A glutamate on a loop was the most distinctive residue of this site, because the starting nanobody's CDR2 held it with backbone and side chains alike. The target was a GntR-family transcriptional regulator from Actinomycetes, or possibly one domain of it. All structures and binding effects here were computed, and none was measured.

Target sequence: MPRPAIEPPTPTGSTGLRLAPLDTSVDSHLQIKEVVYRRLVRAIVELELEPGRQLRERQLAEQMGVSKTPIREAIVRLEKEGLVTVAPYRGAIVRGYSHSDIREIYELRELLEGFCARRAAMQINDSDETDLRANVRRSRALLDQGATDDIPGLFDEFDRILYRQAAGHRIGGLLVELDLHLERLGNLTVGVPGRLDASVRQHEEIVTAITKRDPGAAEAACREHIRSVFADLINALPEQLTRISPA

Starting nanobody: QVQLVESGGGVVQAGGSLRLSCAASGSTESIIIMAWYRQAPGNVRRLVAAIYRGGTITNYEDSVRGRFTISRDNAENTVSLQMNSLKPEDTAIYYCNVKLKIVRGFYSSDSWGQGTQVTVSS

Computed backbone of the complex, before any changes:
Amino acid sequence: MPRPAIEPPTPTGSTGLRLAPLDTSVDSHLQIKEVVYRRLVRAIVELELEPGRQLRERQLAEQMGVSKTPIREAIVRLEKEGLVTVAPYRGAIVRGYSHSDIREIYELRELLEGFCARRAAMQINDSDETDLRANVRRSRALLDQGATDDIPGLFDEFDRILYRQAAGHRIGGLLVELDLHLERLGNLTVGVPGRLDASVRQHEEIVTAITKRDPGAAEAACREHIRSVFADLINALPEQLTRISPA
Amino acid sequence: QVQLVESGGGVVQAGGSLRLSCAASGSTESIIIMAWYRQAPGNVRRLVAAIYRGGTITNYEDSVRGRFTISRDNAENTVSLQMNSLKPEDTAIYYCNVKLKIVRGFYSSDSWGQGTQVTVSS
């Protein structure tokens, strides 16, 4: 005779999930690991560690006053982000950019920022639209006065307002991943006479299309701006960059 | 925030040499590239040579490669351009330029000197 199947035992006494406290010595190591990583990222992006530089784990550990473990872990992370190449018998080398790398970075920038401008023309709120118009008016005023020191900050502000229009978690994440490469490429480019003037004019064109609520024109103006920046940048990079980083 | 003072321009015969110097003052710790540009009459301003923060990466216009040498002295915050085997085509106003490291975003500002005349007579 089979047993009745309908009398389930009542589970008793179970409490919710309980997690052990973190060990503060482990927490200190994790903080050191992140500090080491961020320090190396800044050194690469700001050209303290130039393209082609070999990263020696013992030397870095000594200079930073840490063990080699956080250094190795940082190098693994840097390789995944494309800032370092690791090869047998050569160790870790700071990676440069090929022309094809730069083209791909700027093609992604063009697509993503163009989408942000398109979305802005469709749905930008009154506060953000007011801020964009004020931004380009101030950029123009500073340019006309020859007071150009603050214009880069206004361009950063412009981009932040524009990026906010693509508030989706995934598009925002892709833009953050590009920022390291865009900053580093910016640090690698010599000054291009006329670039500030061109960028102010191109920002005015983008804002005009957004204000008219024309998504196609906003996207096209933004993409043309990014293509214009790429054309100047590619002719303002050091020749040595492509010789140092064979893929 | 960075002030630039050029020196060393002048008149020289073809085949001669000049050394340009540029001293930076102010917020010099933020300088990432030091460079020389030139502008001949009726032409746009063009890069002549640049030297990067680490001192090992340089960039030269093709027409000056092998004749001009850029160098920087980080202790004195100076950039120099040694110009050898000068040609009449090198006649231009030469401008010192510094590019500041990017602090936020990916845009930076430049600072420019007032320019120094170099004249190469044939």

Numbering is sequential along each chain, with no antibody scheme applied. That glutamate was target Glu50. Nearby, the binder's CDR2 also touched Glu46, Leu47 and Pro238, while CDR1 and the framework met the loop around Val190. CDR3 reached helices carrying Pro152, Phe155, Asp156 and Asn187. Each mutant was built on the current lead and compared with it.

## Mutant 1: positions 102 and 110

With p.Ile102Gly and p.Asp110Glu, both in CDR3, the binder outperformed the starting design in silico and became the current lead. Gly102 gave up isoleucine's packing on target Glu183, Gly186 and Asn187 but kept the backbone hydrogen bond to Asn187. Glu110 only grazed the target.

Binder Arg104 now packed on target Asp159 and Tyr163 and no longer sat near the like-charged Arg160. Removing bulk may have let the loop settle better, although neither substitution was tested alone.

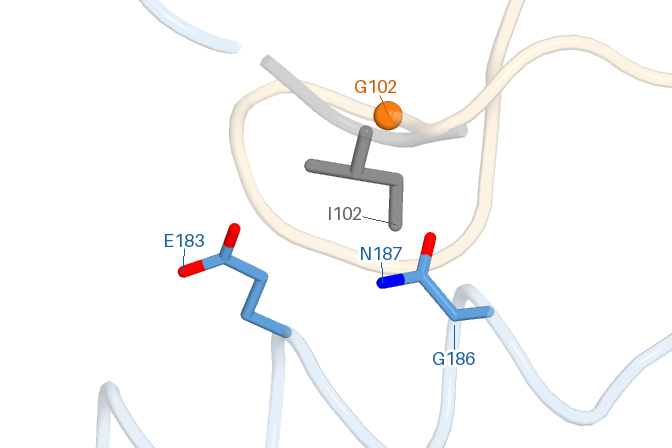
The p.Ile102Gly site by target Glu183, Gly186 and Asn187, with the old side chain gray, the new one orange and target residues blue. These views use one predicted model apiece and draw its polar contacts as dashes; the text follows the consensus of the predictions, so the two can differ.

## Mutant 2: positions 52 and 109

The pair p.Tyr52Arg (CDR2) and p.Ser109Thr (CDR3) was predicted to stabilize the complex and was carried forward. Arg52 lost tyrosine's packing on target Leu188 but still lay against Leu47 and Pro238 and hydrogen-bonded to the Leu188 backbone. Arginine suits such a spot because it has a hydrocarbon stem and a hydrogen-donating tip. Thr109 kept serine's bond to the target Asp149 backbone and added packing there, plausibly through its extra methyl group. Either could have supplied the gain.

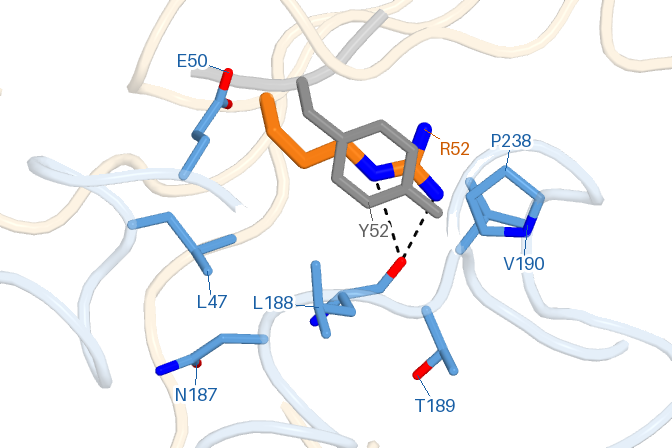
The p.Tyr52Arg site among target Leu47, Leu188 and Pro238.

## Mutant 3: positions 102 and 106

Combining p.Gly102Ser and p.Phe106Met in CDR3 made predicted binding stronger, and this mutant became the current lead. Ser102 preserved the backbone bond to target Asn187. Phe106, which had by then moved from its starting place on target Leu182, packed on Gly186, Thr189, Val192, Arg195, Asp232 and Leu233. Met106 left Gly186 and Thr189, kept the others and reached Val229.

A flexible side chain may have fitted this partly hydrophobic patch better than a rigid ring. Binder Lys99 also regained a hydrogen bond to target Thr189 that mutant 2 had lost.

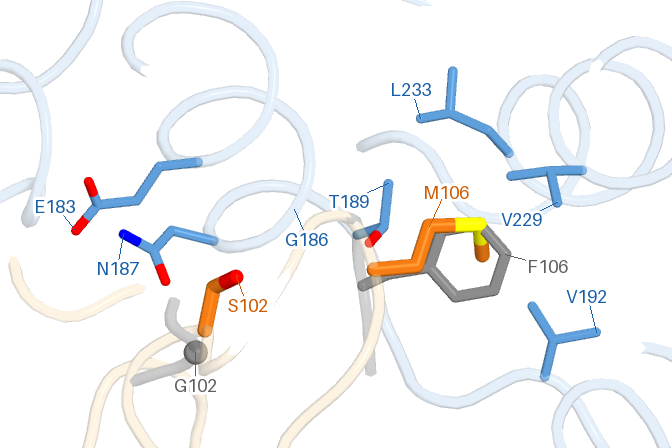
The p.Phe106Met and p.Gly102Ser sites with target Asn187, Val192, Val229 and Leu233.

## Mutant 4: positions 33 and 110

The mutant carrying p.Ile33Leu (CDR1) and p.Glu110Leu (CDR3) scored below the current lead and was dropped. Leu33 packed on target Val190 just as isoleucine had, and position 110 remained marginal. Binder Lys99 lost its packing on Val190, and Asn59 shifted from target Pro238 to Val190. These small rearrangements offered no clear explanation.

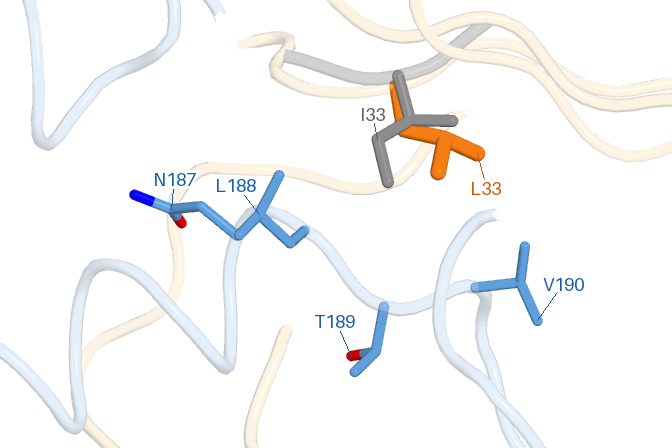
The p.Ile33Leu site beside target Leu188, Thr189 and Val190.

## Mutant 5: positions 55 and 56

Together, p.Gly55Asn and p.Thr56His in CDR2 were predicted to be severely damaging and were discarded. In the lead, both positions hydrogen-bonded to target Glu50 through their backbones, with Thr56 adding a side-chain bond to it and a backbone bond to Gln240. The mutant could not be placed reliably on the target, so its contacts were unknown. Larger residues may have disrupted the turn around Glu50.

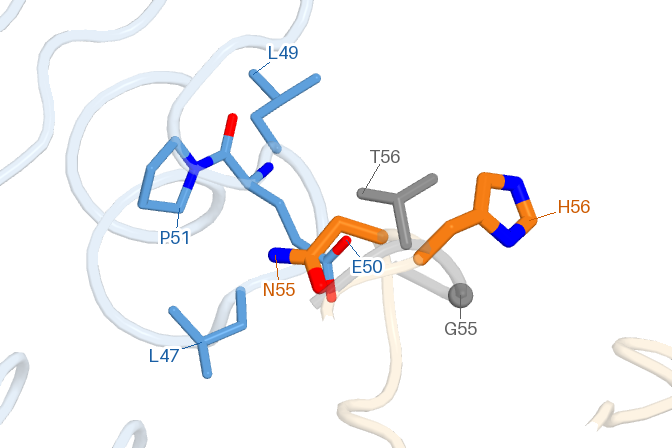
The p.Gly55Asn and p.Thr56His variant laid onto the earlier pose, near target Leu47, Glu50 and Pro51.

## Mutant 6: positions 54 and 107

With p.Gly54Val (CDR2) and p.Tyr107Phe (CDR3), predicted binding was much weaker, so the lead stayed. Gly54 had made backbone hydrogen bonds to target Leu47 and Glu50. Val54 merely packed on Glu48, and the neighboring Gly55 lost its Glu50 bond too. A branched side chain probably fitted this turn poorly.

Tyr107 had packed on target Pro152, Phe155 and Leu196 and hydrogen-bonded to Ser199. Phe107 moved to Thr189, Val192, Asp232 and Leu233, so both loops were disturbed.

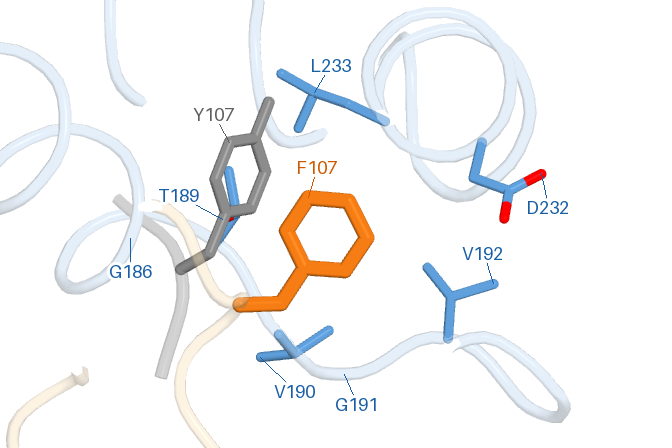
The p.Tyr107Phe site near target Thr189, Val192, Asp232 and Leu233, with the old binder laid onto the new pose.

## Mutant 7: positions 32 and 104

The substitutions p.Ile32Lys (CDR1) and p.Arg104Asn (CDR3) underperformed badly in silico and were not kept. Lys32 retained isoleucine's packing on target Glu46 and Asn187 and added a salt bridge to Glu46. Arg104 had formed salt bridges with target Glu113, Asp159 and Asp179 and hydrogen-bonded to Tyr163, despite sitting near Arg109. Asn104 bonded to Arg109 and packed on Asp159. The shorter, neutral residue engaged much less of this acidic pocket, which may have contributed.

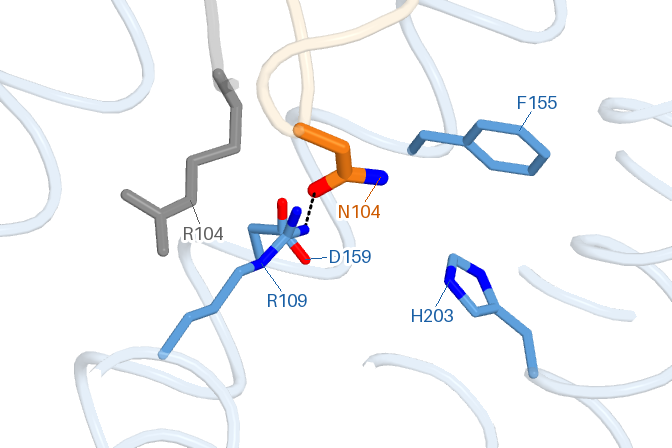
The p.Arg104Asn site near target Arg109, Phe155 and Asp159, with the old binder laid onto the new pose.

## Mutant 8: positions 50 and 105

Introducing p.Ala50Leu (CDR2) and p.Gly105Ala (CDR3) was predicted to destabilize the complex greatly, and both were abandoned. Binder Leu50 only brushed target Val190, like the alanine before it, while the previously marginal position 105 gained packing on Phe155. However, binder Ile33 and Leu47 both lost their packing on Val190, and Gly55 lost its bond to target Glu50. The larger leucine may have crowded its neighbors off the target.

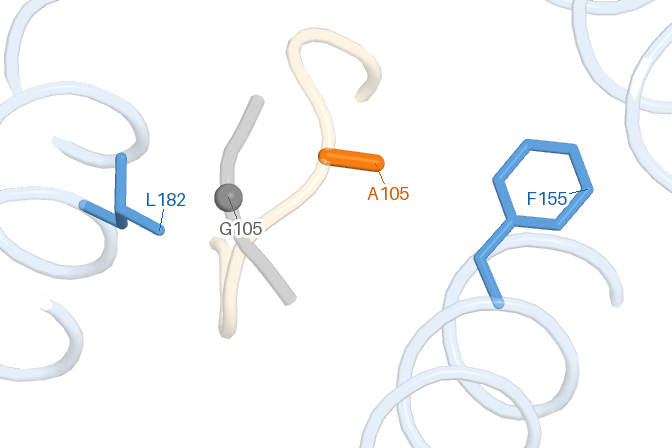
The p.Gly105Ala site with target Phe155 and Leu182.

## Mutant 9: positions 58 and 108

The combination of p.Thr58Lys (CDR2) and p.Ser108Ile (CDR3) scored far below the current lead and was set aside. Lys58 kept threonine's backbone bond to target Gln240 but lost the backbone pairing with Glu239, and binder Asn59 lost its bond to the Leu237 backbone. Ile108, like serine, made only glancing contact. Threonine favors extended strands, so replacing it may have loosened this edge of the interface.

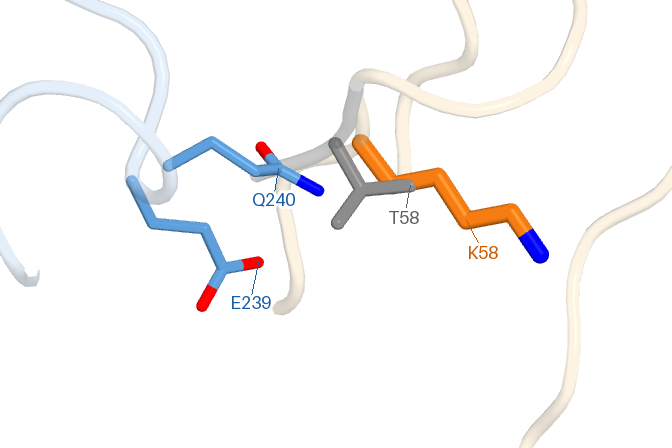
The p.Thr58Lys site beside target Glu239 and Gln240.

## Mutant 10: positions 104 and 105

In CDR3, p.Arg104His and p.Gly105His were predicted to be tolerated, with no clear gain, so the lead was retained. His104 gave up arginine's salt bridges but hydrogen-bonded to target Asp156 and Asp159 and packed on Phe155. His105 bonded to target Arg109 and Asp179, which glycine had not reached. The histidines seemed to share arginine's job, suggesting that the pocket accepted different polar solutions and that position 105 had room.

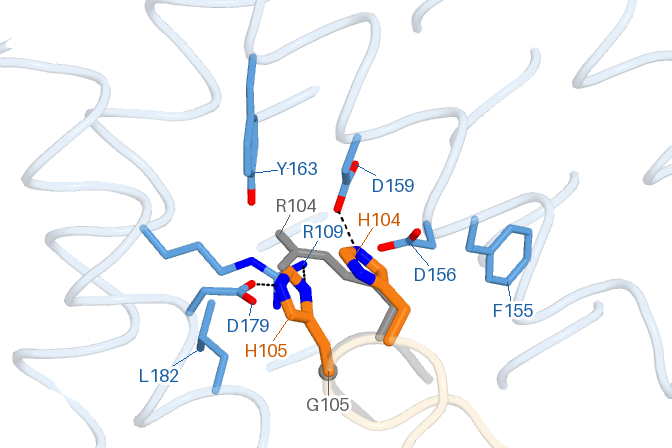
The p.Arg104His and p.Gly105His sites among target Arg109, Asp156, Asp159 and Asp179.

## Mutant 11: positions 52 and 56

Predicted binding with p.Arg52Phe and p.Thr56Lys, both in CDR2, was weaker, and neither was adopted. Phe52 kept the packing on target Leu47 and Pro238 and added Leu188, but it had no donor for the Leu188 backbone. Lys56 retained the backbone bond to Glu50 while losing threonine's side-chain bond and its contact with Gln240. Despite the opposite charges, no salt bridge to Glu50 formed. The lost hydrogen bonds plausibly outweighed the added packing.

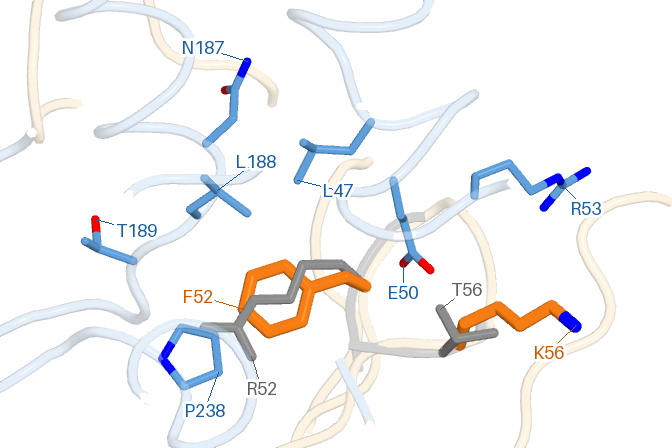
The p.Arg52Phe and p.Thr56Lys sites with target Leu47, Glu50, Leu188 and Pro238.

## Mutant 12: positions 52 and 53

Pairing p.Arg52Phe with p.Arg53Lys in CDR2 was predicted to be very damaging, leaving the lead unchanged. Phe52 behaved as before. Binder Lys53 kept arginine's salt bridge to target Glu48 but lost both the salt bridge and the hydrogen bond to Glu46. Since this mutant fared worse than the previous one, lysine probably cost more at 53 than at 56. Arginine's broad guanidinium group can span partners that a single amine cannot.

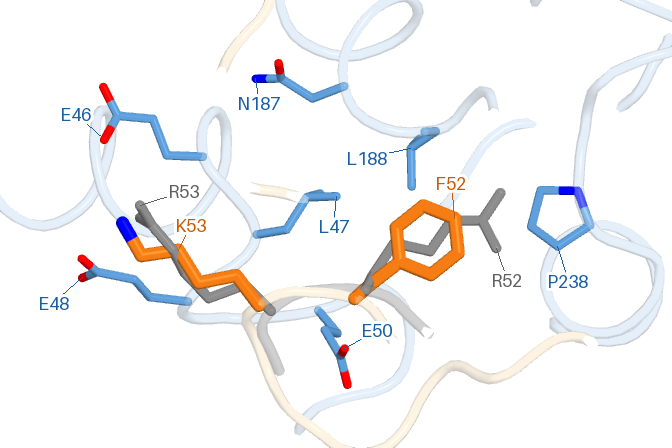
The p.Arg52Phe and p.Arg53Lys sites near target Glu46, Leu47, Glu48 and Leu188.

## Mutant 13: positions 54 and 103

With p.Gly54Tyr (CDR2) and p.Val103Ile (CDR3), the binder scored far below the current lead and was discarded. No dependable pose emerged. Val103 had packed on target Pro152, and isoleucine was a modest enlargement. The likelier cause was a large ring where Gly54 had approached target Leu47 and Glu50 with its backbone.

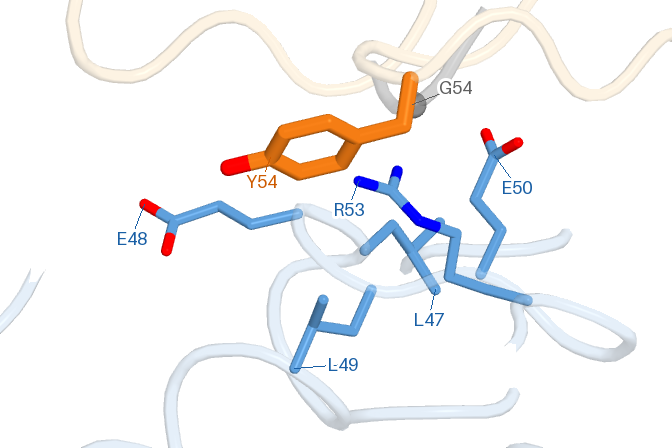
The p.Gly54Tyr variant laid onto the earlier pose, beside target Leu47, Glu48 and Glu50.

## Mutant 14: positions 52 and 106

The reversions p.Arg52Tyr (CDR2) and p.Met106Phe (CDR3) underperformed by a wide margin in silico and were not kept. Tyr52 preserved the bond to the target Leu188 backbone and added packing there. Phe106 traded target Asp232 for Thr189, while binder Asn59 lost its bond to Leu237. These contacts hardly explained so large a drop, but the result supported arginine and methionine as a pair and suggested that the Leu188 bond alone was not enough.

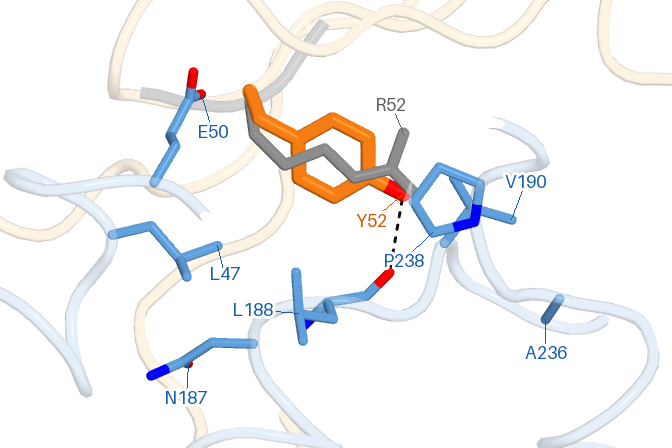
The p.Arg52Tyr site among target Leu47, Leu188 and Pro238.

## Mutant 15: positions 54 and 103

The pair p.Gly54Lys (CDR2) and p.Val103Leu (CDR3) was predicted to destabilize the complex severely and was dropped. The whole pose shifted. Lys54 lost glycine's backbone bonds and only skimmed target Glu46, Leu47 and Glu48, while Leu103 moved from Pro152 to Asp156 and Glu183. Branched, aromatic and charged replacements for Gly54 had all accompanied large losses, pointing to a need for glycine, although each came with another substitution.

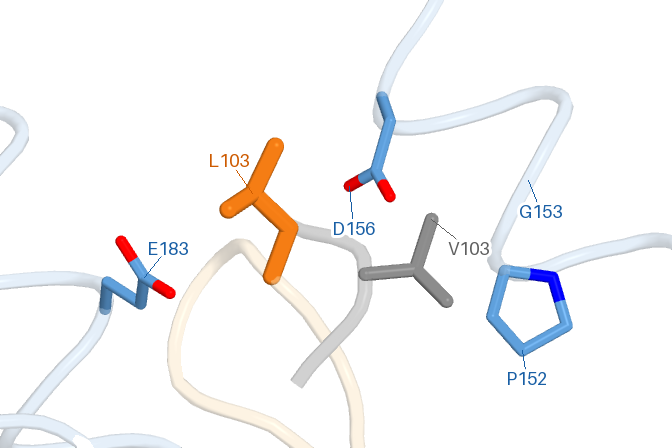
The p.Val103Leu site with target Pro152, Asp156 and Glu183.

## Mutant 16: positions 99 and 108

With p.Lys99Tyr and p.Ser108Tyr in CDR3, predicted binding was far weaker, and the lead stood. Lys99 had hydrogen-bonded to the backbones of target Gly186 and Thr189 and to the Thr189 side chain. Tyr99 kept only the packing on Val190, and Tyr108 found no consistent contact. Lysine's amine suits clustered oxygen atoms, so its loss was a plausible cause, though both mutants that enlarged Ser108 fared poorly.

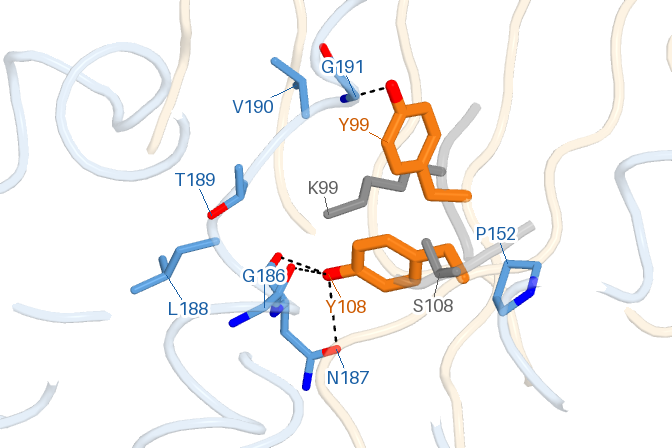
The p.Lys99Tyr and p.Ser108Tyr sites with target Pro152, Gly186, Thr189 and Val190.

## Mutant 17: positions 107 and 109

The CDR3 substitutions p.Tyr107Glu and p.Thr109Tyr scored about level with the current lead and did not replace it. Glu107 still packed on target Pro152 and Phe155 but lost Leu196 and Ser199. Tyr109 gave up the bond to the Asp149 backbone and extended its packing to Pro152, perhaps compensating. Tyr107's hydroxyl thus appeared dispensable here, which cast further suspicion on Val54 in mutant 6.

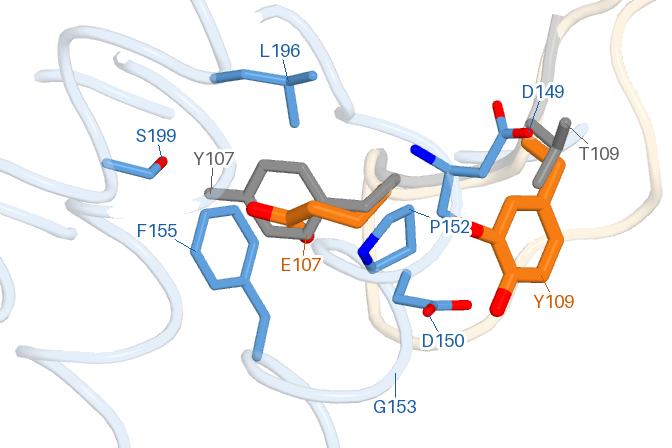
The p.Tyr107Glu and p.Thr109Tyr sites near target Asp149, Pro152, Phe155 and Ser199.

## The resulting design

Mutant 3 was the best overall, scoring far above the start with a confidently predicted interface. It carried p.Tyr52Arg, p.Ile102Ser, p.Phe106Met, p.Ser109Thr and p.Asp110Glu.

Final sequence: QVQLVESGGGVVQAGGSLRLSCAASGSTESIIIMAWYRQAPGNVRRLVAAIRRGGTITNYEDSVRGRFTISRDNAENTVSLQMNSLKPEDTAIYYCNVKLKSVRGMYSTESWGQGTQVTVSS

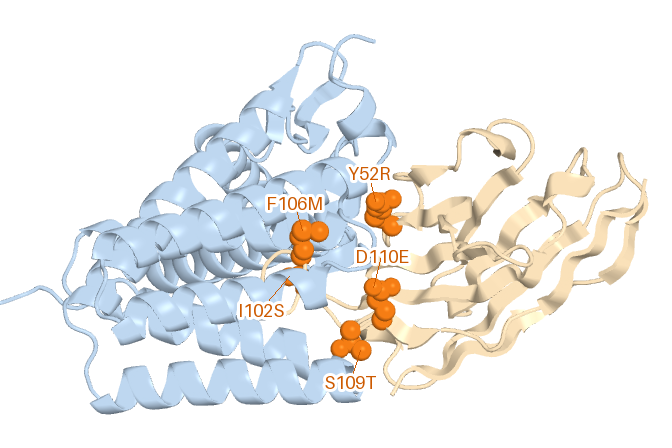
The whole final complex, with the target pale blue, the binder pale orange and side chains that differ from the start as orange spheres.

Against this target, the predictions favored a compact CDR2, with Gly54, Gly55 and Thr56 hydrogen-bonding to target Glu50 and Thr58 pairing with Glu239. They favored arginine at binder position 52 for the target's Leu188 backbone, and at 53 for Glu46 and Glu48. Around target Val190, the preferred arrangement was binder Ile33 and Leu47 beside a small Ala50.

In CDR3, the predictions favored Lys99 against the target's Gly186 and Thr189, a small residue at 102 and flexible Met106 on Val192, Val229 and Leu233. The acidic pocket around target Asp159 took either Arg104 or histidines at 104 and 105, and positions 107 and 109 also allowed a joint change.

Because substitutions always came in pairs, these preferences remained inferences. The changes to avoid were added bulk in the CDR2 turn, above all at Gly54, and swaps that sacrificed hydrogen bonds to the target's backbone with little in return.